Target, bacterial 3-deoxy-manno-octulosonate cytidylyltransferase: MINKNINKKNIVCIIPARLKSTRFPEKILTNLAGKPLLQWAWDAANKTTLFKEIYFAIDSEKTAKLIDSFGGKYIFTSESCQSGTDRLVEIIHSGKVEADIWVNWQGDEPFITPNMLHSLLETCDHEQADMWTLKKRILLPEQISSPNIAKVVTDSNGYALYFSRSTIPYYRDKDENIEQVYYKHVGIYAYTANALRKIAQLGKCYLEDAEKLEQLRLLYYGFKIKLNETDQEVIGIDTPQDLARAQEYAKQLI

Starting minibinder: SKKEKNKDNIENLLMEIAFALVMLSEAKKAVKESGDGDEELIEEIEQIKKILKELKKILKEIKKNF

This is the structural model for those sequences.
């Protein structure tokens, strides 16, 4: 159905950044090593030449003022959006931004690298996928069973079969001669414009609600999600402990 | 471009070193909190951190020349 030519695609990066956060009040307004969390993401996004345009998708004037302070660009989206993906859907339907490929860069993922972005997008012109995301081989044993980390399994062509906070796959036989391999999901996404427009038509998904993983709604409704691989470790910010680790990580980068 | 790829590779290395340094600091803390205070292991962790910090310094200098 969709035919793509890498030399003719334009790519937009949208960084959703809603103000309200139940677990971490106003998380997106915090600083990492003296620099705004959102500026870290903005600077990282601008380190690559992959994006024609970069915008924050926000819902508060407070956030807009912060973004103005470092010269970023933003588009207001409804406070009623339930997810970062919903904010991208609102923007594409508004007609304010047009692009072939839409990258969803979560505002609480300030440490995405240029190499990860190249990996994310390397198959976007040659695959018949609705969307792309990243997986990373888990090297730290404690991550295998962590409920804060989504594990992913794919078919032989790298398309997602399932995501879970539980450990997947289950290795029934504990044969020491068989390597047990687990992959974690790295939560940066790219969508075709067509796929993104269809997301608004999707209903509820009990798996998304059970796991609290928004990508399950897309998988549940038959979207083809291609997993490309990265070898880069990432630090996301969901909890106060994550913030403390991110502060130390940011200090090492300056 | 070729310069752009080299700059991206150095950025990735710096971020991986930063991650390793954070992980080594957490490992050192866990060893101390176990109550066993394995001084030899702590010393080895610090030596590895020192090497990584020197590599980071070199890579940052290379990056400045882009």
């Amino acid at each position: 159905m969709i035919n793509k030519n890498i030399n003719k695609k334009n790519i937009v990066c949208i960084i959703p950044a809603r103000l309200k956060s139940t677990r971490f009040p106003e998380k997106i307004l915090t600083n990492l090593a003296g620099k705004p969390l959102l500026q870290w993401a903005w600077d990282a996004a601008n380190k690559t030449t992959l994006f024609k345009e970069i915008y924050f998708a926000i819902d508060s004037e407070k956030t807009a003022k912060l973004i103005d302070s470092f010269g970023g660009k933003y588009i207001f989206t409804s406070e009623s959006c339930q997810s970062g993906t919903d904010r991208l859907v609102e923007i594409i339907h508004s007609g304010k931004v047009e692009a072939d490929i839409w990258v969803n860069w979560q505002g609480d993922e300030p440490f995405i690298t240029p190499n990860m972005l190249h990996s994310l997008l390397e198959t976007c012109d040659h695959e018949q996928a609705d969307m792309w995301t990243l997986k990373k081989r888990i090297l730290l044993p404690e991550q295998i069973s962590s409920p804060n980390i989504a594990k992913v399994v794919t078919d032989s062509n790298g398309y997602a079969l399932y995501f879970s906070r539980s450990t997947i796959p289950y290795y029934r036989d504990k044969d020491e001669n068989i390597e047990q391999v687990y992959y974690k999901h790295v939560g940066i996404y790219a969508y075709t414009a067509n796929a993104l427009r269809k997301i608004a038509q999707l209903g509820k998904c009990y798996l998304e609600d059970a796991e609290k993983l928004e990508q399950l709604r897309l998988l549940y409704y038959g979207f083809k999600i291609k997993l490309n691989e990265t070898d880069q470790e990432v630090i996301g910010i969901d909890t106060p402990q994550d913030l403390a680790r991110a502060q130390e990580y940011a200090k090492q980068l300056i | 471009s070729k310069k752009e790829k080299n700059k991206d590779n150095i950025e990735n290395l710096l971020m991986e070193i930063a991650f390793a340094l954070v992980m080594l600091s957490e490992a050192k803390k866990a060893v101390k909190e176990s109550g066993d205070g394995d001084e030899e292991l702590i010393e080895e962790i610090e030596q590895i951190k020192k090497i990584l910090k020197e590599l980071k310094k070199i890579l940052k200098e290379i990056k400045k020349n882009f």

Every structure and every effect on binding described here comes from computation, not experiment.

## Round 1: E26F

Glu26, in the binder's first helix, forms a salt bridge with the target's Arg245. What happens when E26F trades that charge for an aromatic ring?

Prediction: The substitution is predicted to weaken binding. The variant cannot be placed reliably on the target, but phenylalanine cannot form a salt bridge, which is the likely cost. The starting design remains the baseline, the best design so far.

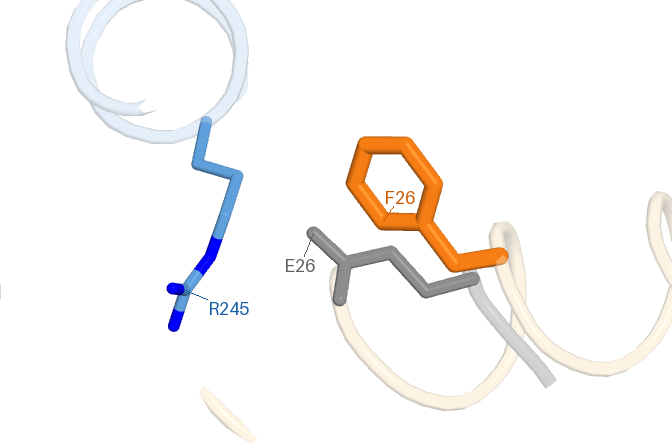
E26F beside Arg245, with the old side chain in gray, the new one in orange and target residues in blue. Throughout, dashed lines are the polar contacts of just the one model drawn; the text counts only contacts that most of the models share.

## Round 2: M23Y

The binder's Met23 packs against the same arginine. Can tyrosine take over that contact?

Prediction: Predicted affinity decreases, and the binding geometry becomes uncertain. A rigid ring may follow the arginine's side chain less easily than flexible methionine does. Met23 stays.

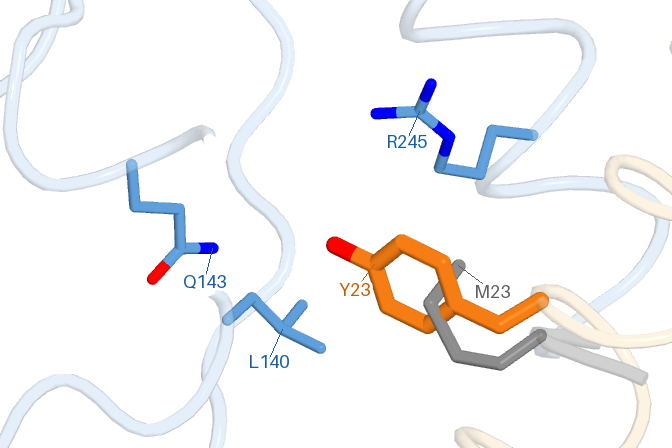
M23Y with the target's Leu140, Gln143 and Arg245.

## Round 3: V22R

The binder's Val22 rests against Arg245, Glu248 and Tyr249 in a target helix. How does arginine fare among these neighbors?

Prediction: V22R is predicted to destabilize the complex greatly, and no trustworthy arrangement emerges. Although Glu248 offers an opposite charge, arginine probably disrupts valine's compact nonpolar fit and may repel Arg245. The baseline is unchanged.

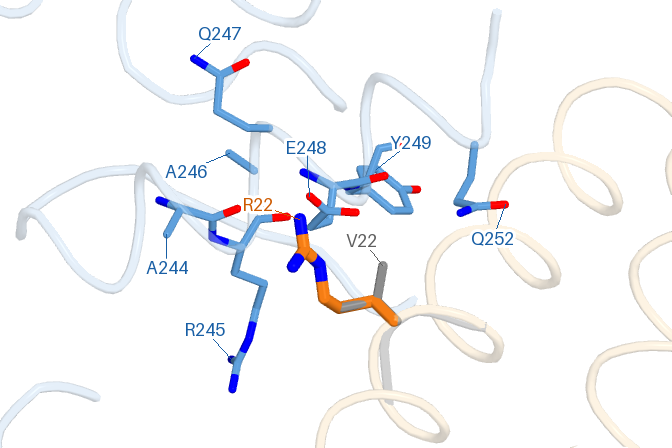
V22R, overlaid on the baseline's pose, with the target stretch from Ala244 to Tyr249, plus Gln252.

## Round 4: K60I

From the binder's second helix, Lys60 hydrogen-bonds to the backbone of Ile254, the last residue of the target chain. What does isoleucine do here?

Prediction: Predicted affinity is lower. The new contacts are uncertain, but a hydrocarbon side chain cannot donate lysine's hydrogen bond, which may explain the drop. Lys60 is retained.

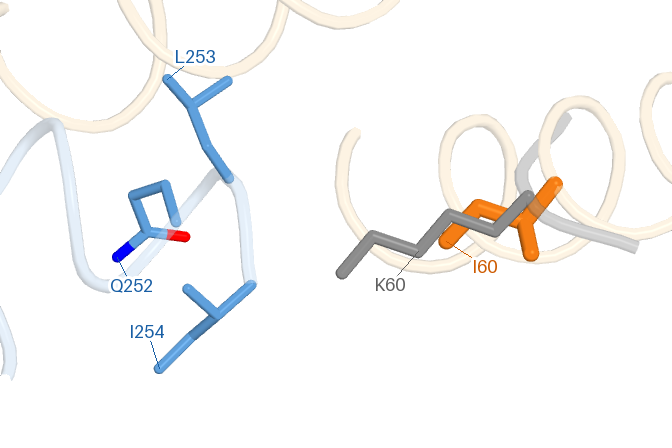
K60I, overlaid on the baseline's pose, with the target's Gln252, Leu253 and Ile254.

## Round 5: K56Y

Lys56, also in the second helix, hydrogen-bonds to both the backbone and the side chain of the target's Gln252. Can tyrosine's hydroxyl serve instead?

Prediction: K56Y is predicted to weaken binding sharply, leaving no dependable model of the complex. A hydroxyl on a stiff ring probably cannot reach both acceptors as lysine's flexible amino tip does. The lysine stays.

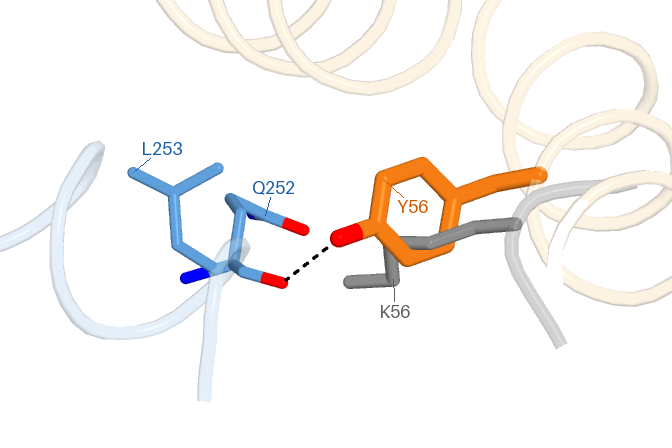
K56Y near the target's Gln252 and Leu253.

## Round 6: E11Y

In the first helix, the binder's Glu11 packs against the target's Lys47 and forms a salt bridge with it. How does tyrosine compare?

Prediction: Predicted affinity falls, and the binder's position is in doubt. A ring could lie along the lysine but would supply no negative charge, so the charge pairing seems to matter. Glu11 is kept.

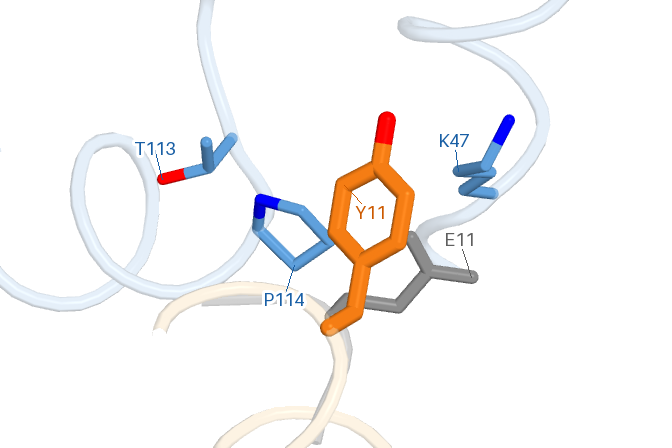
E11Y with the target's Lys47, Thr113 and Pro114.

## Round 7: A18K

The binder's Ala18 sits against the target's Tyr249, Gln252 and Leu253. What follows when its methyl group gives way to lysine?

Prediction: Predicted affinity is much lower, with no convincing placement of the binder. Alanine probably lets the two helices approach closely, leaving little room for a long side chain. The baseline stands.

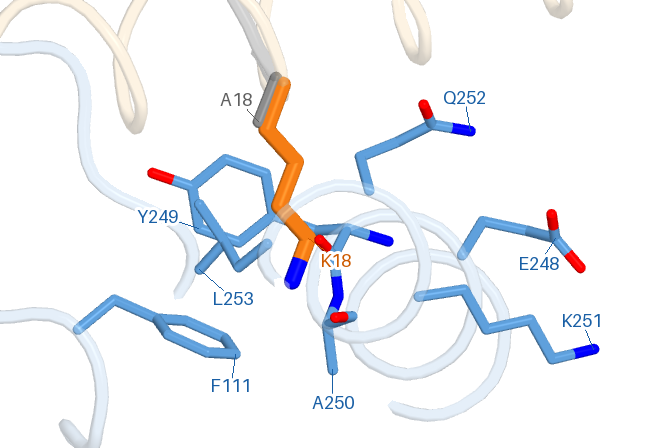
A18K, overlaid on the baseline's pose, with the target's Phe111 and the stretch from Glu248 to Leu253.

## Round 8: E4S

Near the binder's amino terminus, Glu4 only grazes the target's Thr49. What does a shorter, neutral serine change?

Prediction: Predicted affinity is essentially unchanged. Ser4 makes no lasting contact with the target, and the original one was probably too faint to matter. The substitution is not carried forward.

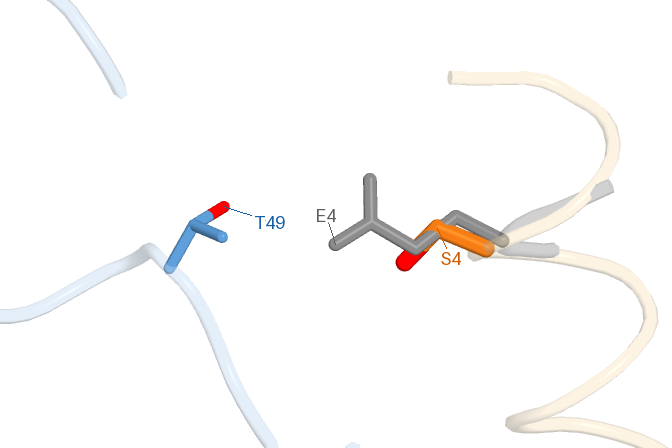
E4S near the target's Thr49.

## Round 9: F19I

The binder's Phe19 lies against Glu233 and Ile235 in a target loop. Can another hydrophobic residue, isoleucine, fill the role?

Prediction: F19I is predicted to destabilize the complex severely, and its contacts cannot be assigned with confidence. Hydrophobicity alone seems insufficient, perhaps because isoleucine lacks the ring's reach and flat face. Phe19 remains.

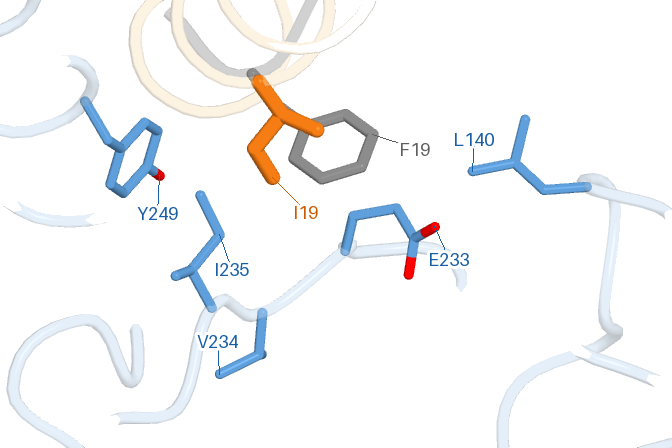
F19I among the target's Leu140, Glu233, Val234, Ile235 and Tyr249.

## Round 10: E16Y

The binder's Glu16 sits close to the target's Asp231, which is also negatively charged. What is the effect of a neutral tyrosine?

Prediction: E16Y is predicted to weaken binding, and the pose is unreliable. Removing a like charge might be expected to help, so the known contacts do not explain this result. Glu16 stays.

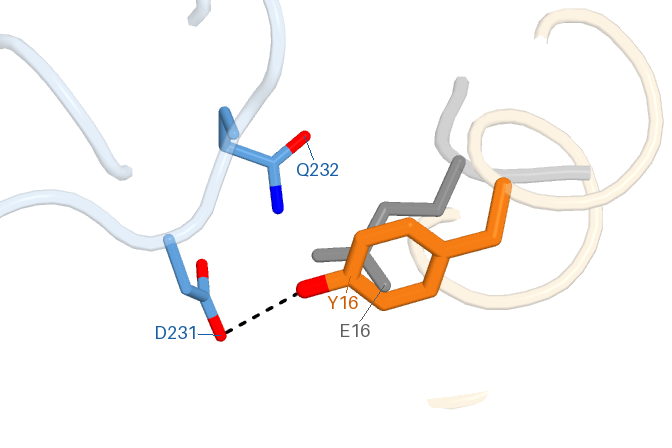
E16Y beside the target's Asp231 and Gln232.

## Round 11: M15H

The binder's Met15 packs among the target's Phe111, Thr113, Tyr249 and Leu253, and shares a backbone hydrogen bond with Tyr249. How does histidine suit this site?

Prediction: Predicted affinity increases greatly. His15 preserves all those contacts and adds a second hydrogen bond to Tyr249. Its ring probably fills the same space while offering a polar nitrogen to the tyrosine. The M15H design becomes the baseline.

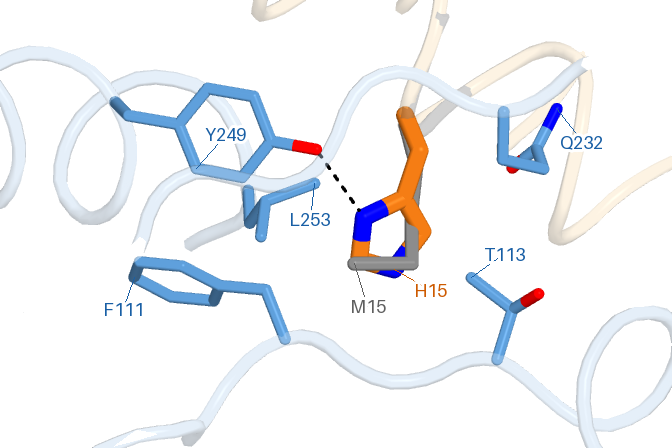
M15H among the target's Phe111, Thr113, Gln232, Tyr249 and Leu253.

## Round 12: V22S

In the new baseline, Val22 still lies against the target's Arg245, Glu248 and Tyr249. What happens with a small, polar serine?

Prediction: Predicted affinity is far lower. Ser22 merely brushes Glu248, Tyr249 and Gln252, and the binder's Met23 loses its contact with Arg245. Together with V22R, this suggests a site that needs a nonpolar side chain of about valine's size. Val22 is kept.

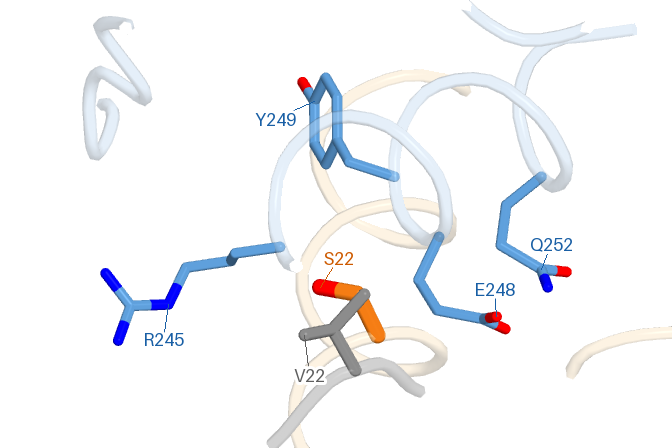
V22S with the target's Arg245, Glu248, Tyr249 and Gln252.

## Round 13: A18I

Ala18 still faces the target's Tyr249, Gln252 and Leu253. How does a larger but nonpolar isoleucine behave there?

Prediction: A18I is predicted to weaken binding substantially. Ile18 touches the same three residues, but other binder contacts suffer: His15 leaves Phe111, Leu21 leaves Gln252, and Lys56 loses its hydrogen bond to the Gln252 backbone, though Lys60 gains one. As with lysine, the extra bulk probably prevents close seating. Ala18 stays.

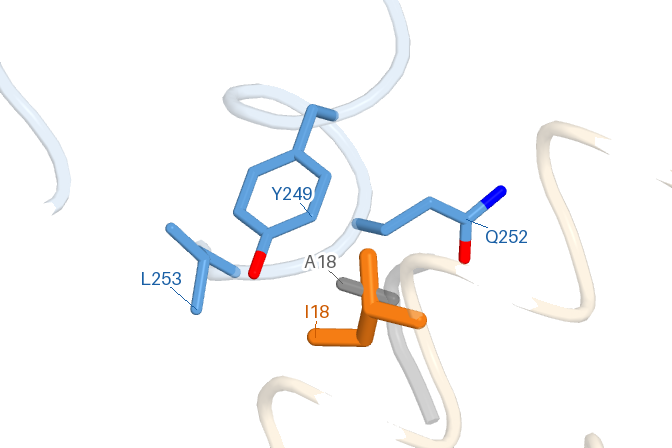
A18I against the target's Tyr249, Gln252 and Leu253.

## Round 14: N12S

The binder's Asn12 hydrogen-bonds to the target's Thr113 and packs against Asn115 and Gln232. What does the shorter serine make of these polar neighbors?

Prediction: N12S is predicted to stabilize the complex. Ser12 gives up the bond to Thr113 but hydrogen-bonds to both Asn115 and Gln232, so a small hydroxyl appears better placed between these two amides. N12S joins M15H in the baseline.

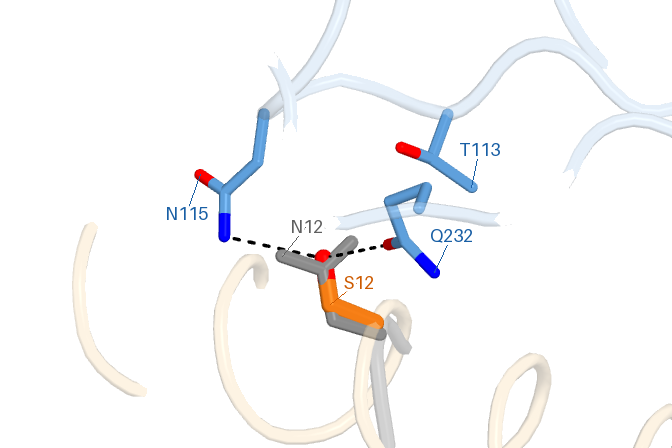
N12S with the target's Thr113, Asn115 and Gln232.

## Round 15: K50A

Lys50, in the binder's second helix, has no persistent contact with the target. What comes of trimming it to alanine?

Prediction: Predicted affinity stays about the same. Ala50 also makes no steady contact, so the position probably lies outside the interface. The baseline keeps Lys50.

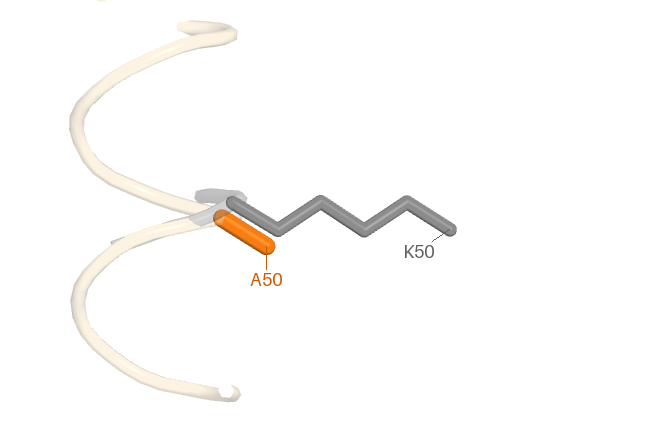
K50A, with no target residue close enough to be drawn.

## What this target wants from a binder

The best design overall carries M15H and N12S, with a confidently modelled interface and a much higher predicted affinity than the starting design.

Final sequence: SKKEKNKDNIESLLHEIAFALVMLSEAKKAVKESGDGDEELIEEIEQIKKILKELKKILKEIKKNF

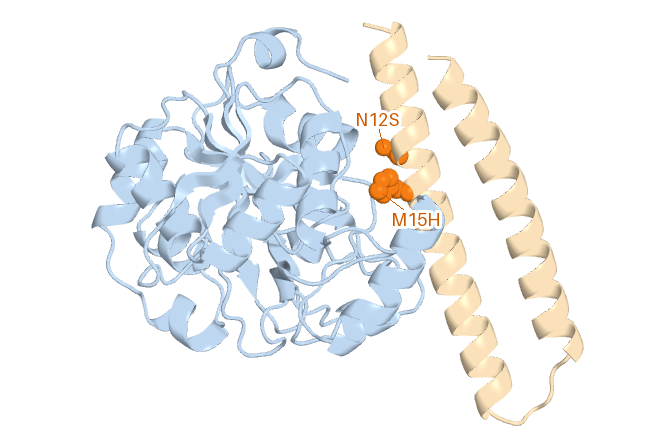
The final complex, with the target in pale blue, the binder in pale orange and the substituted side chains, Ser12 and His15, as orange spheres.

The predictions favor a first helix that fits closely around the target's Tyr249. Binder position 15 does best with histidine, which both packs and hydrogen-bonds. Position 18 favors tiny alanine, position 19 an aromatic ring, and position 22 a compact hydrophobe such as valine. Flexible Met23 extends the packing to the target's Arg245.

Around this core, the predictions favor specific polar pairings: binder Ser12 with Asn115 and Gln232, Glu11 with Lys47, and Glu26 with Arg245. From the second helix, Lys56 and Lys60 supply hydrogen bonds to the end of the target chain.

They argue against added bulk at position 18, long charged or small polar residues at 22, isoleucine at 19, tyrosine at 16 or 23, and trading the salt bridges or lysine hydrogen bonds for bulky uncharged side chains. The substitutions tried at positions 4 and 50 make little predicted difference.